Researcher: The target is a bacterial Ig-like domain-containing protein, possibly just one domain of it: MVISIKRGDKFPVTFTVNHDLASATTRLIVRHLTRDGVFAQLAHTVTDAATGQVRYNLDGTWAIGKHYIELEITQAGEIRTAPSVDQFVIRIVEDLDTH

The starting binder is a nanobody, numbered sequentially along its chain: QVQLVESGGGLVQAGDSLRLSCAASGRTFSTYMMGWFRQALGKEREFVAVITRSGGSAYYTDSVKGRFTISRDNAKNTVYLQMNSLKPEDTAVYYCARNNGFIINGYSPPDNYDYWGQGTQVTVSS

Folding the sequences together gives this model.
């Protein structure tokens, strides 16, 4: 699944999962789909652990292209990933009219 | 194993209200997010609304914002869709579904919904 956002736009992204995140460690991982394939970890906030909510505020600095995003959850020695079976993509597109 | 049974559909006139219910079987209803989808004749199934496990947050497709309200009662294992100011364009079979994955700003692919109801027909005449 793909969400398109214009380059330079700031945008809040909220992940909600079906897991209680109390005592969990979360890593928000992004990979820009380029020849380099570089992974980065994003600073994020667990905004509601009981309901499984995590927020990331897109800061307008992401390069044009497709970015694959996962939330990795480590809890009681187990690792889970959201999404678990598919890919979440944020596509950064060129803004045609910049002020 | 989970079963989802929708009810409350029917034939109404434009401007009317309907409340759909979805009764869920099984022990773990409160640990899952729940959604509503609809399918008009000749069209693909489309997302309508999703509600978080506690009911604290809800997300809607743009065409129903301000008119539809999703809610849940975890004690009764039931999710609801209150549909106000109905339009002929709302005519569809409405399905409830259980989300066992994630949502991102209200979006979740249909594959993240693992159980679906049989659907209930809503028909809105002009």
């Amino acid at each position: 699944m793909v969400i398109s956002i214009k380059r330079g736009d700031k945008f809040p992204v909220t992940f909600t999962v079906n897991h209680d995140l109390a005592s969990a460690t979360t890593r928000l991982i992004v990979r820009h789909l380029t020849r380099d394939g570089v992974f980065a970890q994003l600073a994020h906030t667990v905004t509601d652990a009981a309901t499984g909510q995590v927020r990331y505020n897109l800061d307008g600095t992401w390069a044009i292209g497709k970015h694959y995003i996962e939330l990795e959850i480590t809890q009681a020695g187990e690792i889970r990933t959201a999404p678990s079976v598919d890919q979440f993509v944020i596509r950064i597109v060129e803004d045609l009219d910049t002020h | 194993q989970v079963q989802l049974v929708e009810s409350g559909g029917g034939l109404v006139q434009a401007g009317d209200s309907l409340r759909l219910s979805c009764a869920a079987s099984g022990r773990t209803f409160s640990t899952y997010m729940m959604g509503w989808f609809r399918q008009a004749l000749g069209k693909e199934r489309e997302f309508v609304a999703v509600i978080t496990r506690s009911g604290g947050s809800a997300y809607y497709t743009d065409s129903v914002k301000g008119r539809f309200t999703i809610s849940r009662d975890n004690a009764k294992n039931t999710v609801y869709l209150q549909m106000n100011s109905l339009k002929p364009e709302d005519t569809a079979v409405y399905y409830c579904a259980r989300n066992n994955g994630f949502i991102i700003n209200g979006y979740s692919p249909p594959d993240n919904y693992d159980y679906w109801g049989q659907g209930t027909q809503v028909t809105v005449s002009s």

Modeller: All structures and binding effects here are computed predictions, not experimental findings.

Researcher: Do P109F and D111R together leave binding unchanged?

Modeller: No, predicted binding goes down. In the binder's CDR3 loop, Pro109 rests against target Met1, and Asp111 lies near the like-charged target Asp86. Arginine might be expected to relieve that repulsion, but the pair leaves no reliable pose to inspect, and neither edit can be blamed alone. The starting sequence remains the working design.

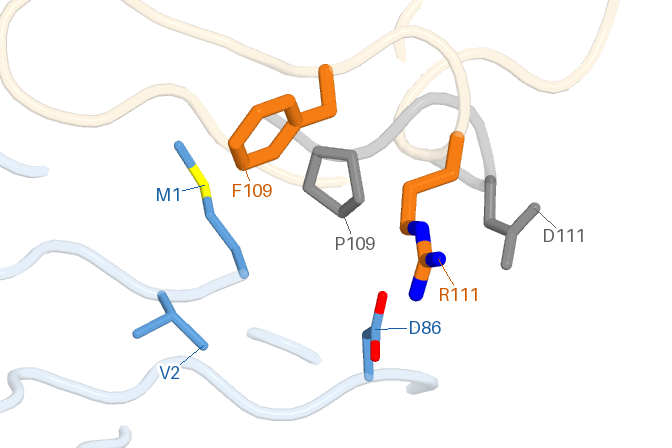
P109F and D111R near target Met1 and Asp86, with old side chains gray, new ones orange and target residues blue. Here and below, any dashes link polar atoms that lie close in one sampled model; the text follows the consensus of the predictions, so the two can differ.

Researcher: Tell me plainly whether I103V with Y107D helps or harms binding.

Modeller: It harms predicted binding badly. Both are in CDR3: Ile103 packs against target Thr16 and shares a backbone hydrogen bond with it, while Tyr107 leans on target Met1. The new placement is uncertain, but both edits remove nonpolar surface, and aspartate is a poor partner for methionine's side chain.

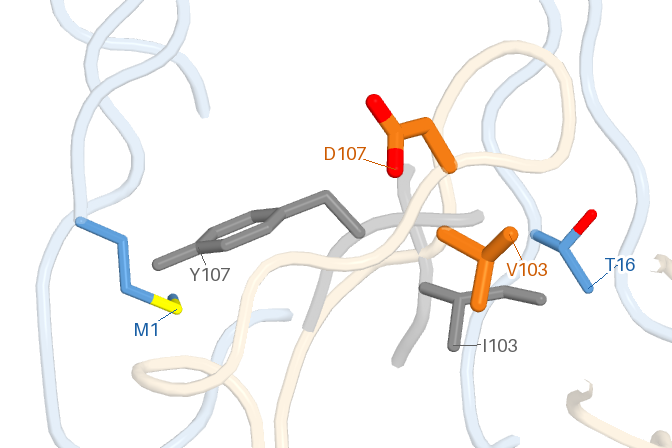
I103V and Y107D with target Met1 and Thr16.

Researcher: Can you tell me whether R53P damages the interface?

Modeller: Yes, predicted binding suffers severely. The binder's Arg53, in CDR2, touches target Asn18, His19 and Thr51 and hydrogen-bonds to the backbone of target Ala50. Proline has neither that reach nor a hydrogen-bond donor, which may explain why no convincing complex emerges.

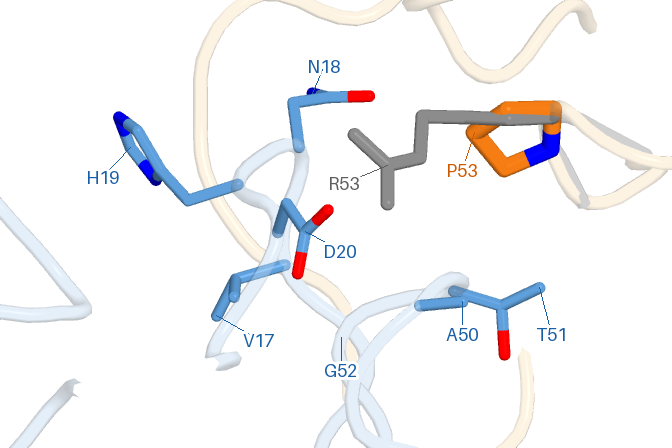
R53P laid onto the earlier pose, near target Asn18, His19, Ala50 and Thr51.

Researcher: How do I103Q and N112Y affect recognition of the target?

Modeller: Recognition is predicted to suffer greatly. Glutamine puts a flexible, polar side chain where Ile103 meets target Thr16, and tyrosine adds bulk where CDR3's Asn112 only grazes target Val85. Either could be responsible, and the modelled arrangement is too doubtful to say which.

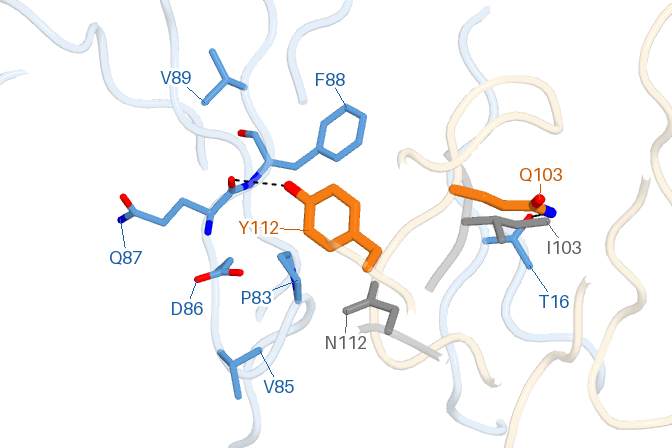
I103Q and N112Y with target Thr16, Val85 and their neighbours.

Researcher: Is binding lower or higher after I103T alone?

Modeller: Lower, in the prediction, and without a trustworthy pose. Threonine keeps isoleucine's branching and could in principle make the same backbone bond to target Thr16, but it is smaller and more polar. That suggests isoleucine's nonpolar bulk matters here, consistent with the valine and glutamine designs.

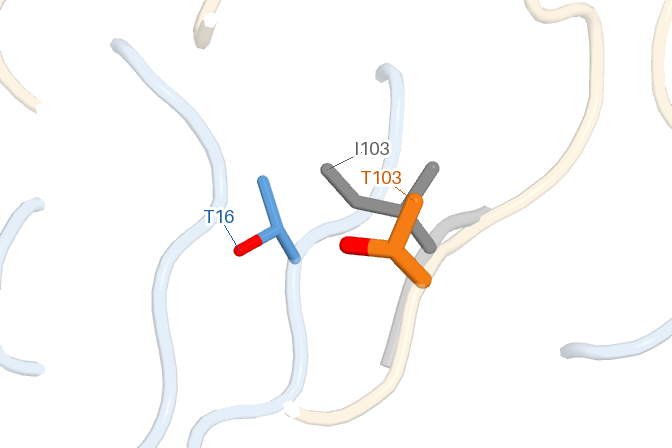
I103T beside target Thr16.

Researcher: Does Y32W leave binding as it is?

Modeller: No, computed binding falls sharply. The binder's Tyr32, in CDR1, only brushes target Asn18, so lost contact hardly explains this. Tryptophan's larger ring may crowd the neighbouring loops, though there is no dependable structure to confirm it.

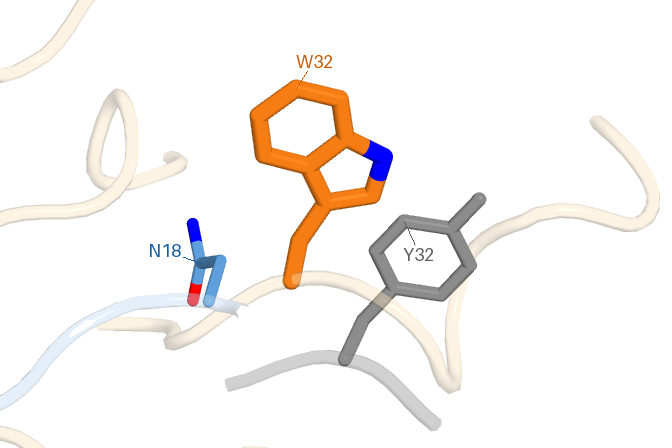
Y32W beside target Asn18.

Researcher: Does Y59E with Y107R help or harm?

Modeller: It does considerable harm to predicted binding, and the binder's position becomes unclear. Tyr59 in CDR2 lightly touches target Thr14, Thr16 and Gln53, while Tyr107 lies against target Met1. Both aromatic rings give way to charges beside uncharged side chains, plausibly a poor trade, but their effects cannot be separated.

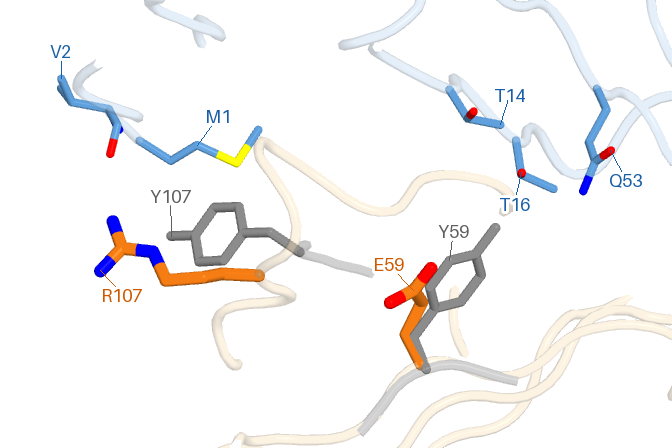
Y59E and Y107R laid onto the earlier pose, near target Met1, Thr14, Thr16 and Gln53.

Researcher: Would F102R and I104M damage the interface?

Modeller: Yes, modelled binding suffers heavily. In CDR3, Phe102 sits against target Met1, Ala82 and Pro83, and Ile104 against target Phe15 and Phe88. These surfaces are largely hydrophobic, so a charge at 102 or a floppier side chain at 104 could each fit poorly. No credible pose remains to distinguish them.

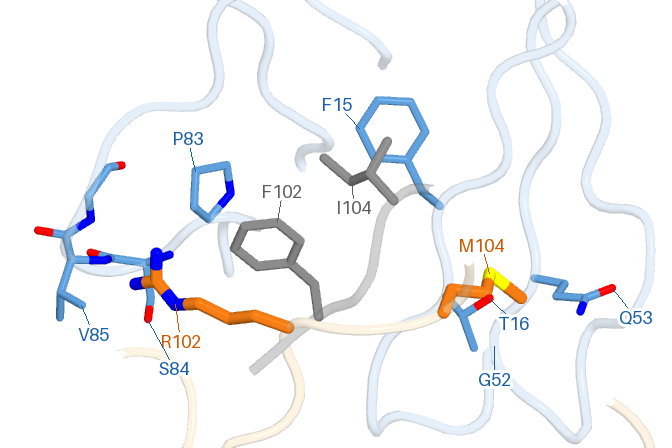
F102R and I104M laid onto the earlier pose, near target Phe15, Thr16 and Pro83.

Researcher: Help me understand what R53Q does to recognition.

Modeller: Predicted recognition is much poorer, with no settled binding position. Glutamine can donate hydrogen bonds, but it is shorter than arginine and neutral. Since proline also fares badly, I infer that arginine's length and charged tip suit the stretch from target Asn18 to the backbone of Ala50.

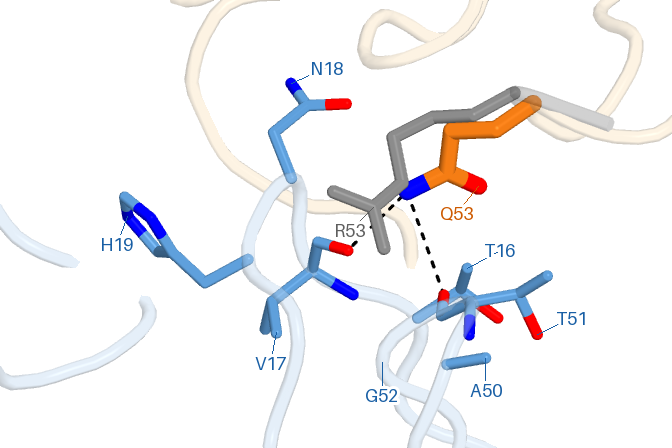
R53Q among target Asn18, His19, Ala50 and Thr51.

Researcher: Is binding lower or higher after Y32H?

Modeller: Neither; it is predicted to be essentially the same. Histidine skims target Asn18 just as tyrosine does, and the binder's Arg53 gains a hydrogen bond to the backbone of target His19 without a clear benefit. Position 32 seems to accept a smaller ring more readily than a larger one. The working design keeps tyrosine.

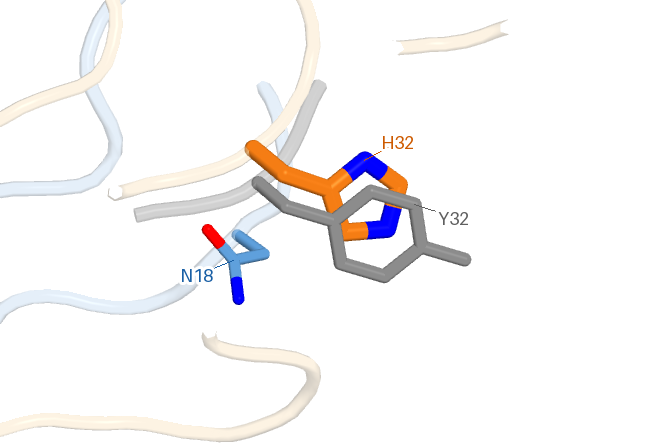
Y32H beside target Asn18.

Researcher: Is binding unchanged by S57R?

Modeller: No, it is expected to go down. Ser57 in CDR2 makes only glancing contact with target Gln53, and arginine's placement is unresolved. Its size or charge may be unwelcome, but the contacts do not explain the decline.

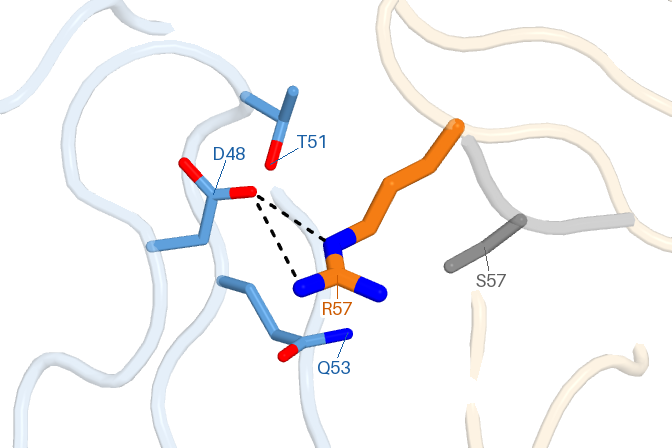
S57R near target Asp48, Thr51 and Gln53.

Researcher: Plainly, do N100L and I104L help or harm?

Modeller: They harm predicted binding a great deal, leaving the pose in doubt. Asn100 in CDR3 scarcely meets target Asn18, though its polar group might support the loop. Leucine at 104 stays hydrophobic but branches differently from isoleucine, which could spoil the fit against target Phe15 and Phe88. Either edit might account for the loss.

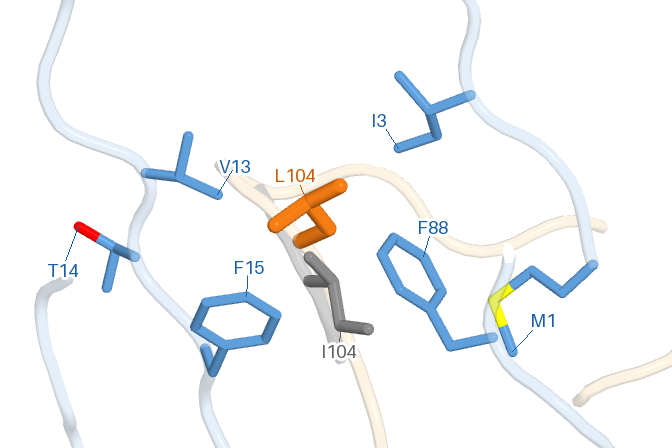
I104L with target Val13, Phe15 and Phe88.

Researcher: Could you tell me whether M33W damages the interface?

Modeller: Yes, binding is predicted to suffer badly. Met33 in CDR1 nestles against target Thr16 and Val17, and its backbone hydrogen-bonds to target Asn18. The variant cannot be placed reliably, but a broad, rigid tryptophan probably does not fit where slender methionine does.

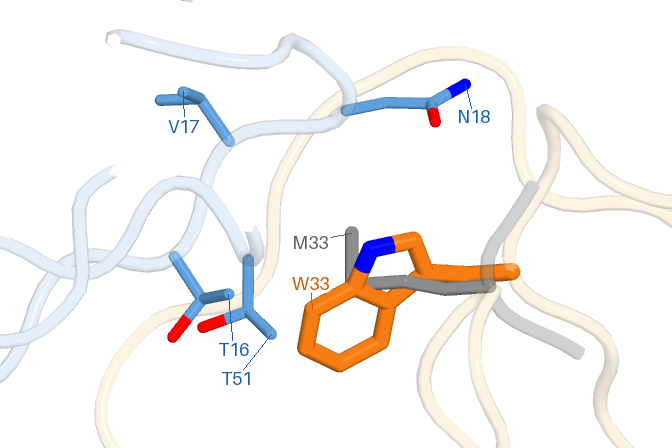
M33W near target Thr16, Val17 and Asn18.

Researcher: I wonder how T52I affects recognition.

Modeller: Predicted recognition improves. Thr52 in CDR2 hardly reaches target Thr16, whereas isoleucine packs against both target Thr16 and Thr51. Threonines carry methyl groups, so the extra nonpolar contact is a likely source of the gain.

Elsewhere, the binder's Arg53 gains a hydrogen bond to the backbone of target His19, while its Gly101 loses a backbone-to-backbone bond with target Asn18 and its Asn105 stops packing against target Val13. T52I enters the working design.

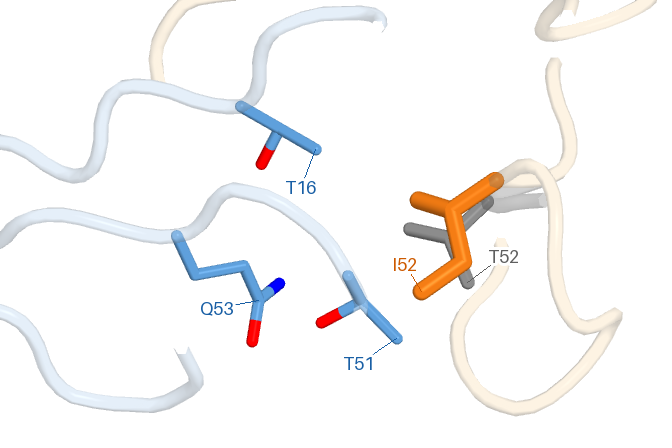
T52I with target Thr16, Thr51 and Gln53.

Researcher: With Ile52 in place, is binding lower or higher after P109R?

Modeller: Much lower, by prediction, with no clear docking position. The edit replaces the ring that rests on target Met1 with a long, charged side chain. Proline also restricts the backbone, so it may help shape CDR3, which would fit the earlier decline in the design carrying P109F.

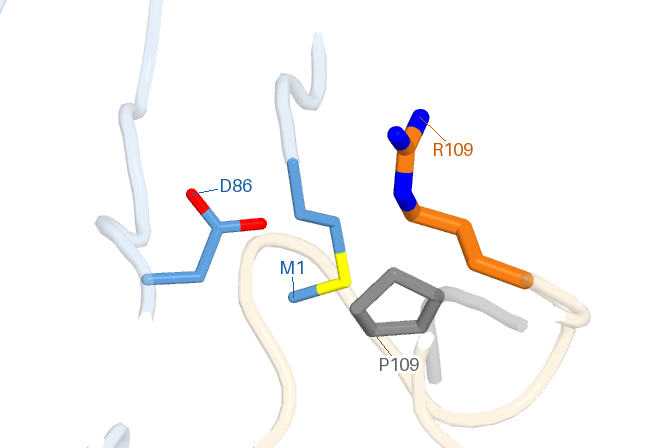
P109R laid onto the earlier pose, near target Met1 and Asp86.

Researcher: Do S57Q and F102Y leave binding unchanged?

Modeller: No, predicted binding goes up. The binder's Gln57 only grazes target Gln53, as serine does. Tyr102 keeps an aromatic ring against target Ala82 and Pro83 but gives up phenylalanine's contact with target Met1, and the binder's Arg53 loses its bond to target His19. These contacts do not explain the gain, and this design alone cannot assign the credit. Both edits join the working design.

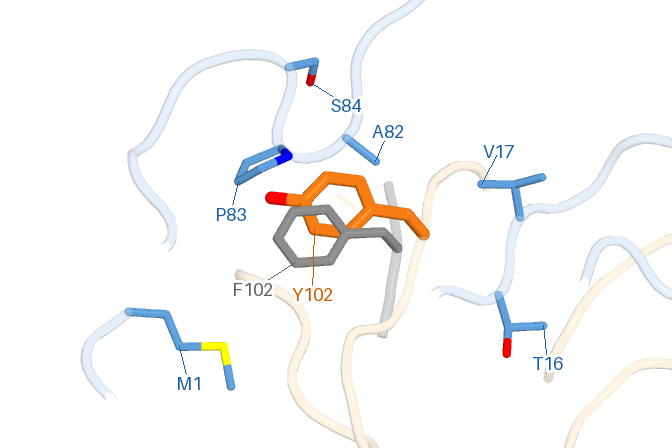
F102Y near target Met1, Ala82 and Pro83.

Researcher: Tell me whether Y102F, with Gln57 retained, helps or harms.

Modeller: It harms predicted binding. Phenylalanine still meets target Ala82 and Pro83 and even adds target Val17, so more contacts need not mean a better design. This comparison isolates tyrosine's hydroxyl as useful, perhaps because it suits a partly exposed position, although no hydrogen bond from it to the target appears. Tyr102 stays.

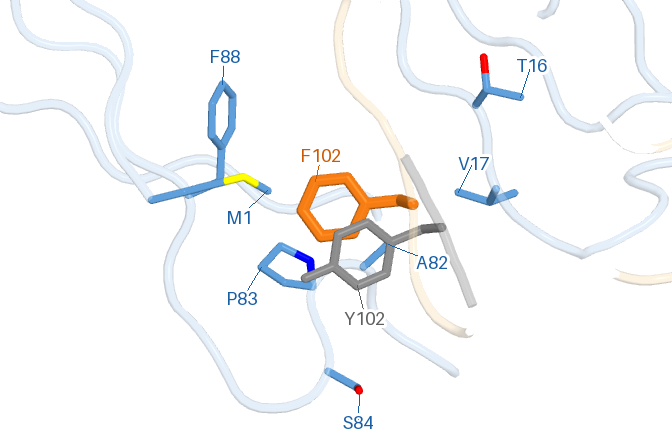
Y102F near target Val17, Ala82 and Pro83.

Researcher: Do S54L and N105D damage the interface?

Modeller: Yes, computed binding suffers greatly. Ser54 in CDR2 only just touches target Thr51, while leucine packs against target Ala50 and Thr51. In CDR3, Asp105 retains asparagine's contact with target Val13 and its hydrogen bonds with target Thr14, but loses the bond to the backbone of target Pro12.

Aspartate lacks asparagine's side-chain donor and brings a negative charge near backbone carbonyl oxygens. That is a plausible cause, but leucine is not tested separately and could contribute. Neither edit is kept.

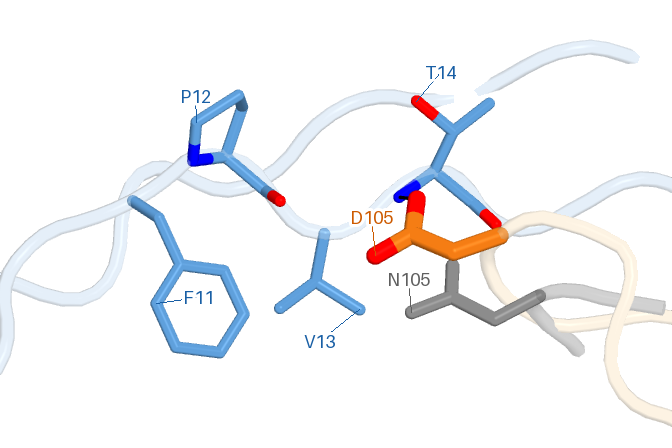
N105D beside target Pro12, Val13 and Thr14.

Researcher: Which design comes out best overall?

Modeller: The one carrying T52I, S57Q and F102Y: QVQLVESGGGLVQAGDSLRLSCAASGRTFSTYMMGWFRQALGKEREFVAVIIRSGGQAYYTDSVKGRFTISRDNAKNTVYLQMNSLKPEDTAVYYCARNNGYIINGYSPPDNYDYWGQGTQVTVSS

Its predicted binding is far better than the starting design's, with moderate confidence in the modelled interface.

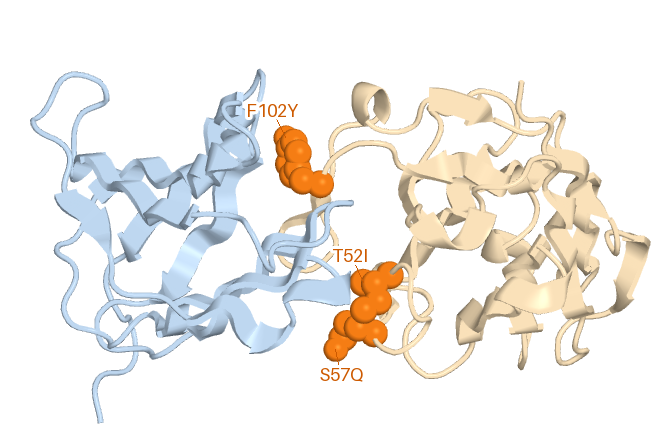
The whole final complex, with the target pale blue, the binder pale orange and side chains that differ from the start as orange spheres.

Researcher: What does this target want from a binder?

Modeller: The predictions favor a CDR3 that runs along the target from Pro12 to Asn18. In the best design, the binder's Gly101, Ile103 and Asn105 make backbone-to-backbone hydrogen bonds with target Asn18, Thr16 and Thr14, respectively. Asn105 also bonds to the backbone of target Pro12, so a neutral donor looks suitable there. The backbones of binder Met33 and Asn99 further hold target Asn18.

Around those bonds, the predictions favor closely fitting nonpolar side chains: binder Met33, Ile52 and Ile103 all meet target Thr16. The binder's Ile104 lies against target Met1, Phe15, Pro83 and Phe88, and its Tyr107 against target Met1, though both are only ever changed alongside other edits. Tyrosine is preferred to phenylalanine at binder position 102, over target Ala82 and Pro83, and arginine at 53 supplies a long donor reaching the backbone of target Ala50. Gln57 is carried along without evidence of its own benefit.

On the binder, the predictions argue against tryptophan at 32 or 33, shortening Arg53, arginine at 57, a smaller or more polar residue at 103, and replacing Pro109. Designs that put charges at 102, 105 or 107 also fare poorly, although each carries a second edit that may share the blame.